The target is a DUF2267 domain-containing protein from Actinomycetes.

Target sequence: MPHRQDAIAQAERTARDWLGQVRTELGTEDRDFAYRALRAWLHVVRDRLSVHSAAHLAAQLPTLLRGLYFEGWRPNRVPAEFDGEEFQRRFAIEADIEIGDVDRVAVAVTTALGDRFSPGQLGHALAVFPASVRAKLTGQPAVRDEHLDDTRLADLEASVTRLYEAVTELAGGIAGSPMDEPLDEHVAKAAKAAHRLLLAAGGSTRSR

Starting minibinder sequence: DDDDDDEDFLRELLRLALETDDPDEREAYLFAFLFFADENGIDARPIFRAFVSRYDDVDDLRELFREYFSDYYDFFFD

This is the structural model for those sequences.
């Protein structure tokens, strides 16, 4: 097909359609505000996710919004550990809005994205977040008394994320061994990466 | 030592892009590769070229890079 312009134009129309849904959920005609709200949602959520979870979420985004999602990404500093109050501060700065508006805006963006994501995918991506953050993203009240259990839950969620990352590193090392490379060398690298991630959580030689 | 970690991470993103069966996930890993390289001032092209010269069955990855990221690369980075 000799139509290069059609591919870019189609990507632009798709991105505008998603931003239009965000405007609808926000109840606004202000396109700049909808853009800032979407950008804030994408960046704050991205930064709370591990590298692999962030890439998995990006797969749900159309091409131009995927670029927006990865702009400024620093995966050597993720996941950022924050609670609901820090979520509000980060979101407000990124969206350039008042902190008192954050929860309403975040819920609107979540709703718009939920209409676009494959069924269940958004809920799956948000399930690894602390309950206090998830409640602000979804508009659902915290299931339990978050203040009593937030630290313990956050610790568990961080441990599960590290375990997932360690397993992914190990599986990737095994699966990525070409026939002409030494398998033991790839497995050793993957095992070291997995071991380091697991030791950060509680180390097998912890005596101090 | 941090510089070695950044280039190793870029190669890991390409390996993940090669290994996934999901085209949307493959594209996401290639986006992550390009944007991470740009954020850190690393020229992604020699790393991509070296990667595809070492592995068999990279035609899907090479085709995706050529068809999408040539046009989108100019849009995002030029």
């Amino acid at each position: 097909m000799p139509h290069r312009q059609d591919a870019i134009a189609q990507a632009e129309r798709t991105a505008r359609d998603w931003l239009g849904q965000v405007r609808t959920e926000l109840g606004t005609e202000d396109r700049d505000f909808a853009y800032r709200a979407l950008r804030a949602w994408l960046h704050v959520v991205r930064d709370r996710l591990s590298v692999h979870s962030a890439a998995h979420l990006a797969a749900q985004l159309p091409t131009l919004l995927r670029g927006l999602y990865f702009e400024g990404w620093r995966p050597n500093r993720v996941p950022a550990e924050f609670d609901g109050e820090e979520f509000q501060r980060r979101f407000a700065i990124e969206a350039d809005i008042e902190i008192g508006d954050v929860d309403r805006v975040a819920v609107a963006v979540t709703t718009a994205l939920g209409d676009r994501f494959s069924p269940g995918q958004l809920g799956h991506a948000l399930a690894v977040f602390p309950a206090s953050v998830r409640a602000k993203l979804t508009g659902q009240p915290a299931v339990r008394d978050e203040h009593l259990d937030d630290t313990r839950l956050a610790d568990l969620e961080a441990s599960v994320t590290r375990l997932y990352e360690a397993v992914t590193e190990l599986a990737g090392g095994i699966a990525g061994s070409p026939m002409d490379e030494p398998l033991d060398e790839h497995v050793a690298k993957a095992a070291k990466a997995a071991h380091r991630l697991l030791l950060a959580a509680g180390g097998s030689t912890r005596s101090r | 030592d941090d510089d070695d970690d950044d280039e190793d991470f870029l190669r890991e993103l390409l390996r993940l892009a090669l290994e996934t069966d999901d085209p949307d996930e493959r594209e996401a890993y290639l986006f992550a590769f390009l944007f991470f390289a740009d954020e850190n001032g690393i020229d992604a092209r020699p790393i991509f070229r070296a990667f595809v010269s070492r592995y068999d069955d990279v035609d899907d990855l090479r085709e995706l890079f050529r068809e999408y990221f040539s046009d989108y690369y100019d849009f995002f980075f030029d």

All structures and binding effects here are model predictions, and experiments might show something different.

## Candidate 1

The starting design, our first baseline, receives F9L, E27D and F76Y. Binder F9 touches target V51 and P75, E27 forms a salt bridge with target R66, and F76 rests against target L64 and G67.

Predicted binding is weaker. The model cannot place this candidate reliably, so its contacts are unknown. Shortening the acid may strain the salt bridge, and tyrosine's hydroxyl may suit a nonpolar patch poorly.

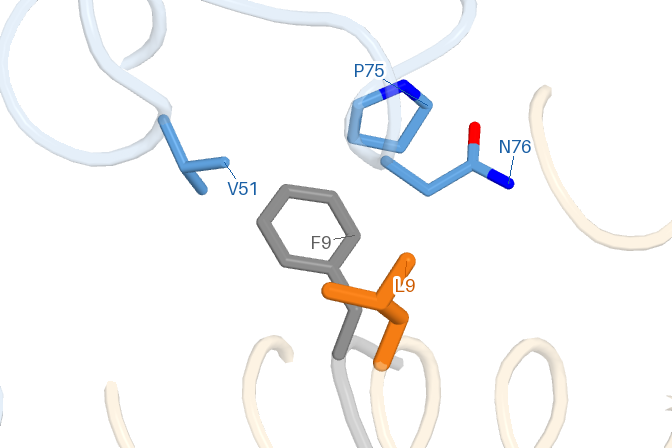
F9L near target V51, P75 and N76, with the old side chain in gray, the new one in orange and target residues in blue. The close-ups each come from a single predicted structure, whose polar contacts are dashed; the text goes by what most predictions agree on, which may be fewer bonds.

## Candidate 2

The changes are D1S and F31I. Binder D1 has no steady partner, whereas F31 lies across target T63, R66, G67 and F70.

The candidate ranks lower, and its position on the target is uncertain. Glycine leaves room for a flat ring to approach a helix closely, and branched isoleucine probably covers that surface less well.

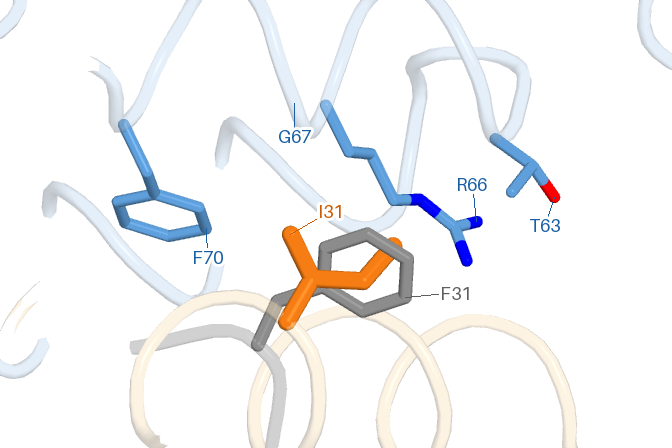
F31I beside target T63, R66, G67 and F70.

## Candidate 3

Here F35W accompanies E67Q. Binder F35 contacts target G67, F70 and E71, while binder E67 makes no lasting contact.

The pair is predicted to be deleterious, and no dependable binding arrangement emerges. Tryptophan's larger ring may fit less comfortably than phenylalanine.

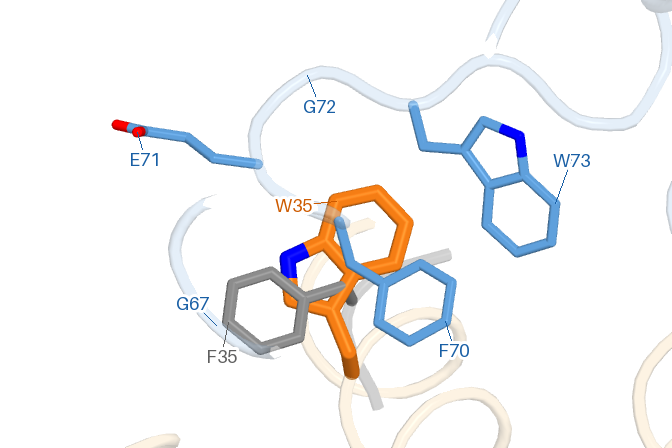
F35W with target G67, F70, E71, G72 and W73.

## Candidate 4

F35W is now paired with L18D. Unlike F35, with its ring against target G67, F70 and E71, binder L18 does not steadily touch the target.

This candidate comes out far behind in the prediction and cannot be positioned reliably. Aspartate is a poor helix former, so it may unsettle the binder's first helix on top of any cost from tryptophan.

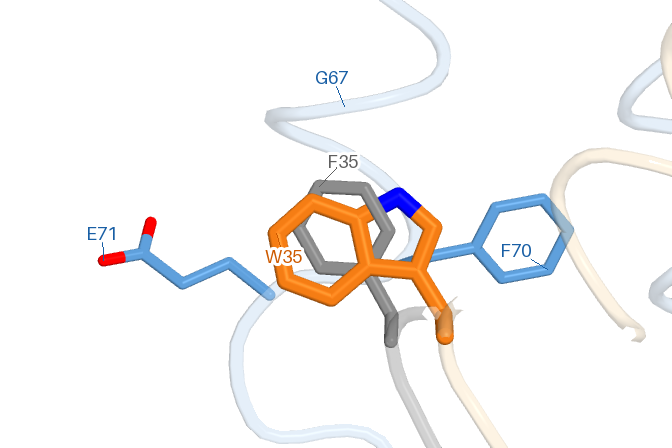
F35W next to target G67, F70 and E71.

## Candidate 5

Next come D2E and E25V. Binder D2 has no regular target contact, and E25 hydrogen-bonds to target H56.

The candidate scores below the baseline, with its placement unresolved. Valine cannot make the side-chain hydrogen bond, but whether that explains the result is unclear.

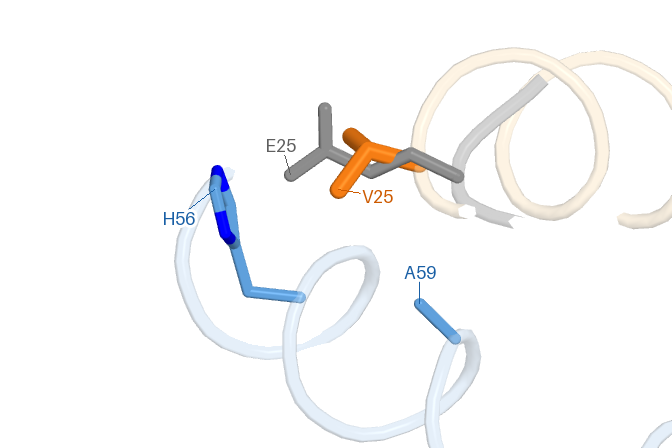
E25V near target H56 and A59.

## Candidate 6

This candidate combines F31H, Y55W and Y72L. Binder F31 covers target T63, R66, G67 and F70, Y72 meets target I8 and T63, and Y55 sits in a loop without a steady partner.

Predicted binding is much weaker, and no trustworthy complex results. Histidine is smaller and more polar than phenylalanine, and leucine lacks tyrosine's reach, so either could cost nonpolar contact.

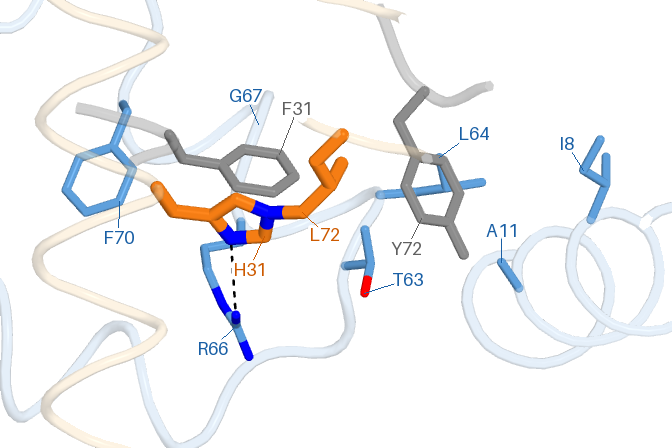
F31H and Y72L among target I8, A11, T63, L64, R66, G67 and F70.

## Candidate 7

D6S is tested with F76T. Binder D6 only grazes target N76, while F76 lies against target L64 and G67.

The candidate ranks far lower, and the model is unsure where it sits. Small, polar threonine would probably leave much of the patch beneath the ring uncovered.

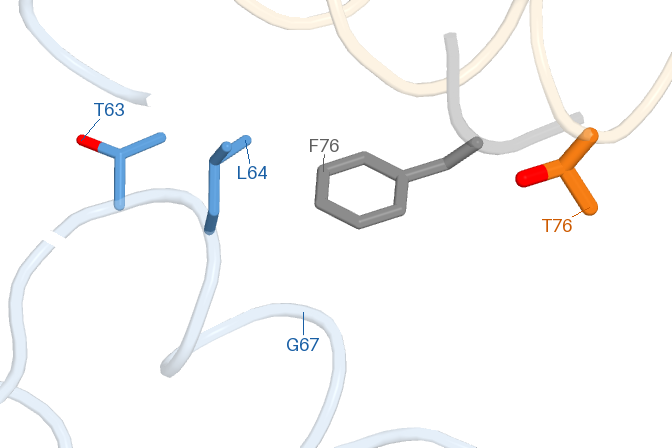
F76T, with the variant overlaid on the earlier design's pose, near target T63, L64 and G67.

## Candidate 8

E25V returns, this time with A28S. In the baseline, binder E25 hydrogen-bonds to target H56, and A28 nestles against target A55 and A58.

Predicted binding is much stronger, and both changes pass into the new baseline. V25 leans on H56, while S28 touches A55 and hydrogen-bonds to the target backbone at A55 and A59. Serine is small enough for this close approach and adds a hydroxyl that may anchor the helix. Since E25V ranks lower alongside D2E, serine is the likelier contributor, although it is never tested alone.

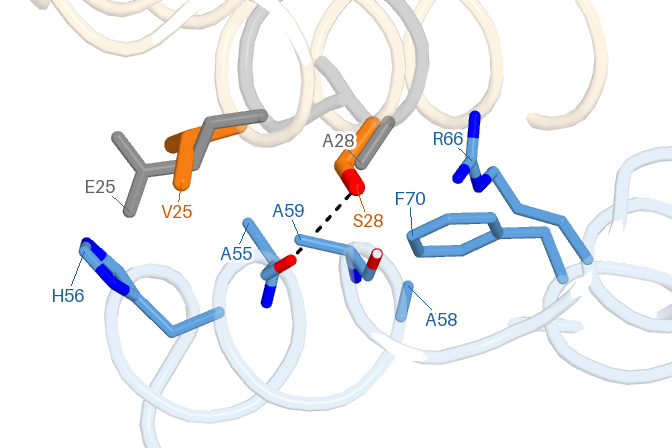
A28S and E25V with target A55, H56, A58, A59, R66 and F70.

## Candidate 9

Two neighbors change together, F35W and F36H. Binder F35 touches target G67, F70 and E71, and F36 rests on target P75.

The combination is predicted to be strongly deleterious, leaving the binder's placement in doubt. Proline pairs well with nonpolar aromatic rings, so the more polar histidine may be a poorer partner, adding to any misfit at position 35.

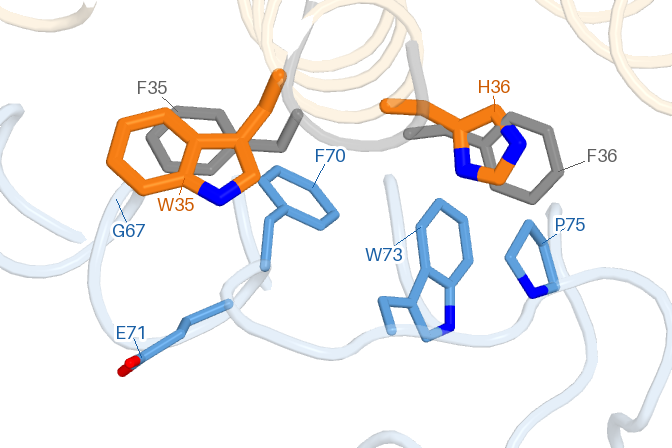
F35W and F36H beside target G67, F70, E71, W73 and P75.

## Candidate 10

L64A, R66H and E67Q all fall in the binder's fourth helix. None of the original residues holds a steady contact with the target.

The candidate comes out ahead in the prediction and becomes the baseline, with all three changes kept. The new residues also lack steady partners. Elsewhere, binder S28 gains nonpolar contact with target A59, and binder D71 loses contact with target R4. These shifts do not clearly explain the gain, which may act indirectly through the binder's fold.

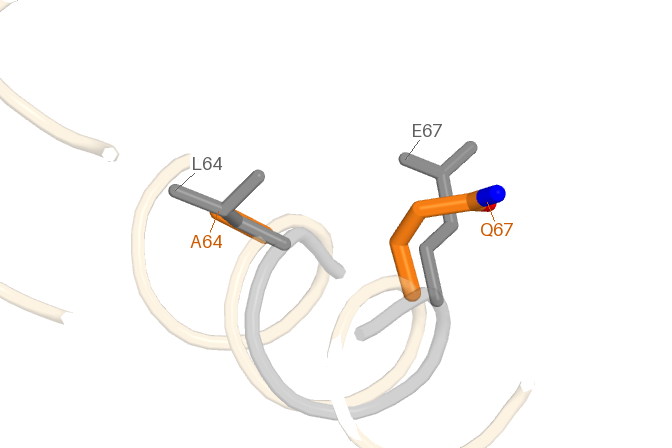
E67Q and L64A, with no target residue close enough to be drawn.

## Candidate 11

D1S is combined with F9A. Binder D1 has no lasting partner, and F9 now touches target V51, W73 and P75.

The pair is predicted to be neutral, so the baseline stays. A9 contacts target N76 instead. Binder D6 gains a hydrogen bond to N76 and a salt bridge to target R74, F36 also reaches R74, and E39 loses its bridge to that arginine. The rearrangement may compensate for the missing ring.

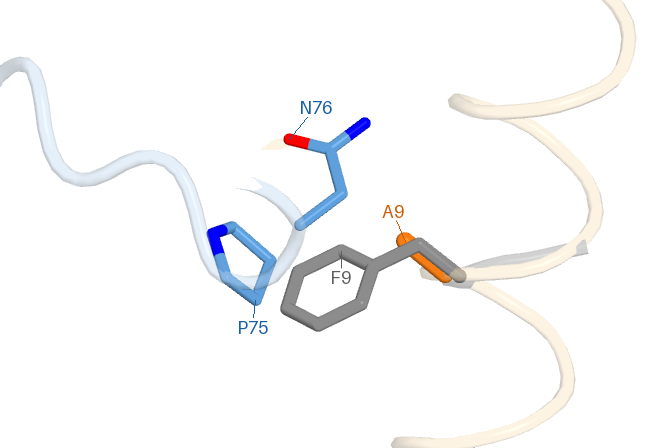
F9A near target P75 and N76, with the old binder overlaid on the new pose.

## Candidate 12

The changes are E27D, F35W and I47E. Binder E27 pairs with target R66, F35 meets target G67, F70 and E71, and I47, in the third helix, has no steady target contact.

This candidate scores far below the baseline and yields no reliable complex. A shorter acid, a bulkier ring and a new charge that might disturb the binder's fold are all possible causes.

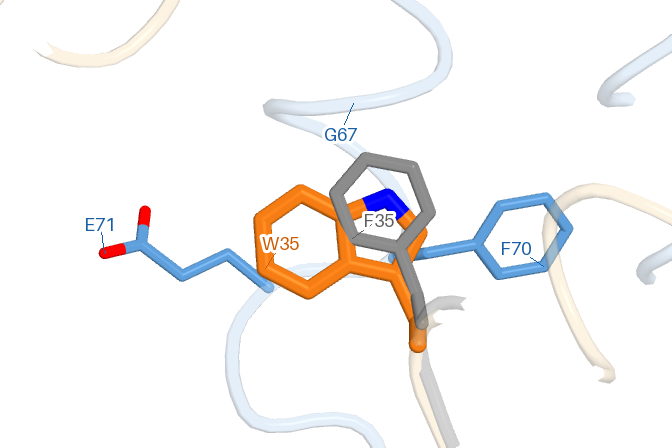
F35W against target G67, F70 and E71.

## Candidate 13

F35Y comes with F76I. Both original rings touch target G67, with binder F35 also reaching F70 and E71, and F76 reaching L64.

Predicted binding is far weaker. Y35 keeps F70 and E71 but loses G67, and I76 merely brushes target T63. Binder L13 loses target W73, Y72 loses target I8, and the salt bridge from E39 to target R74 disappears. Such scattered losses suggest that the rings over G67 help seat the whole binder.

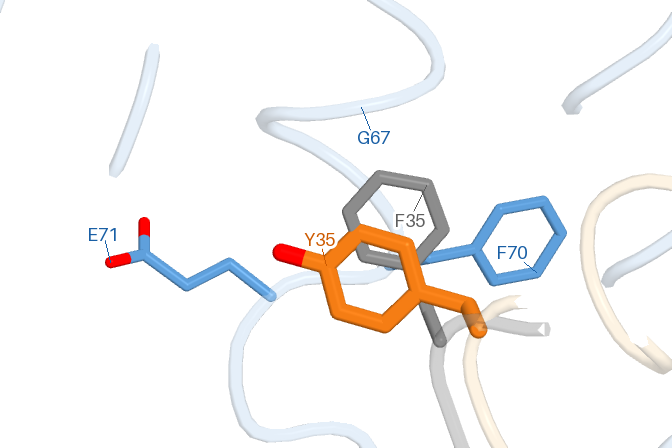
F35Y beside target G67, F70 and E71.

## Candidate 14

This candidate carries F31I, F36H and E39D. Binder F31 spans target T63, R66, G67 and F70, and F36 touches target P75. E39 contacts target G72 and holds R74 through a salt bridge and a backbone hydrogen bond.

It ranks much lower. I31 retains only R66 and F70, H36 stays on P75, and D39 hydrogen-bonds to the G72 backbone but loses R74. Binder S28 also loses nonpolar contact with target A59. The smaller side chains appear to lack the reach of the originals.

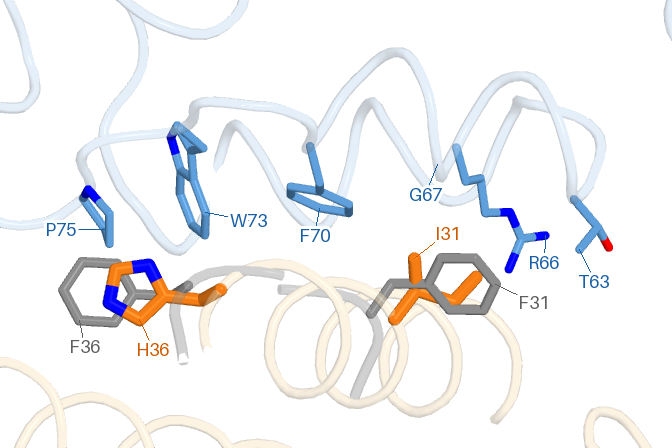
F31I and F36H among target T63, R66, G67, F70, W73 and P75.

## Candidate 15

Y29S joins F31I. Binder Y29 lies against target A55, and F31 against target T63, R66, G67 and F70.

The pair is predicted to be highly deleterious, with no convincing placement. Removing both rings probably strips too much nonpolar surface from the binder's second helix.

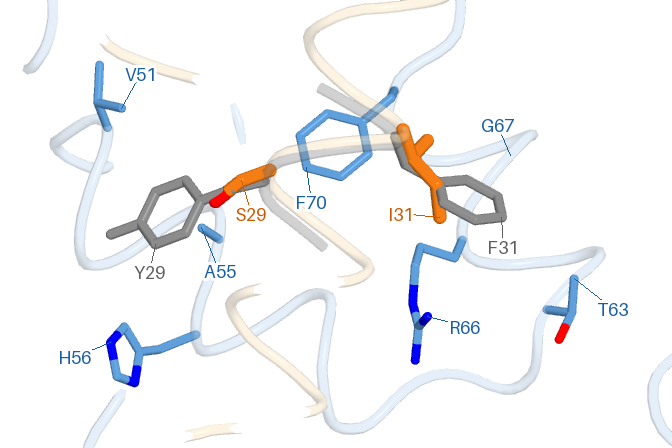
F31I and Y29S, with the variant overlaid on the earlier design's pose, near target V51, A55, H56, T63, R66, G67 and F70.

## Candidate 16

F35W, F36H and E39D are made together. Binder F35 contacts target G67, F70 and E71, F36 contacts P75, and E39 engages G72 and R74.

The candidate falls far behind in the prediction. Yet W35 and H36 keep the same partners, and D39 forms a salt bridge with R74 and a hydrogen bond to the G72 backbone, although the backbone bond to R74 is gone. The contacts explain little of so large a drop, suggesting that the quality of the fit matters too.

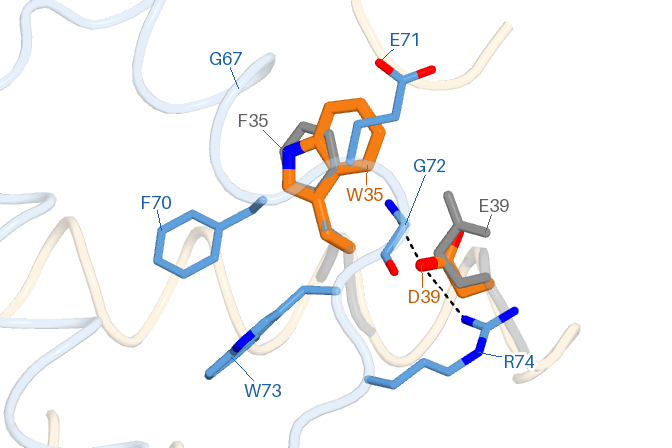
F35W and E39D with target G67, F70, E71, G72, W73 and R74.

## What the predictions favor

The best design is candidate 10, which carries E25V, A28S, L64A, R66H and E67Q. It ranks far above the start, and its interface is predicted with confidence.

Final sequence: DDDDDDEDFLRELLRLALETDDPDVRESYLFAFLFFADENGIDARPIFRAFVSRYDDVDDLREAFHQYFSDYYDFFFD

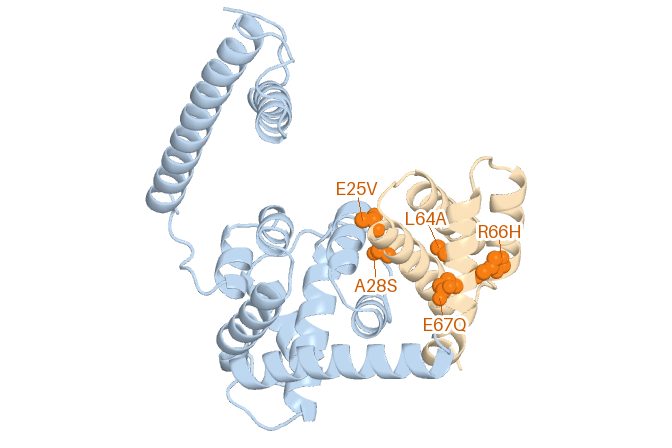
The whole final complex, with the target in pale blue, the binder in pale orange and side chains that differ from the start as orange spheres.

The predictions favor flat, nonpolar rings over the target surface from T63 to E71, especially phenylalanines at binder positions 31, 35 and 76 around target G67. Binder Y29 on target A55, F36 on P75, and Y72 and F75 near I8 extend this aromatic face. The ring at binder position 9 appears dispensable.

Near target A55, H56 and A59, the favored pairing is a small hydrogen-bonding serine at binder position 28 with valine at 25. Glutamates at binder positions 27 and 39 supply the reach and charge for target R66 and R74.

Shortening those acids, or making the central rings bulkier, branched or more polar, is best avoided, as every candidate that does so ranks lower. Because changes always come in groups, that evidence is firmest where the pattern recurs most, at binder positions 31, 35, 36 and 76.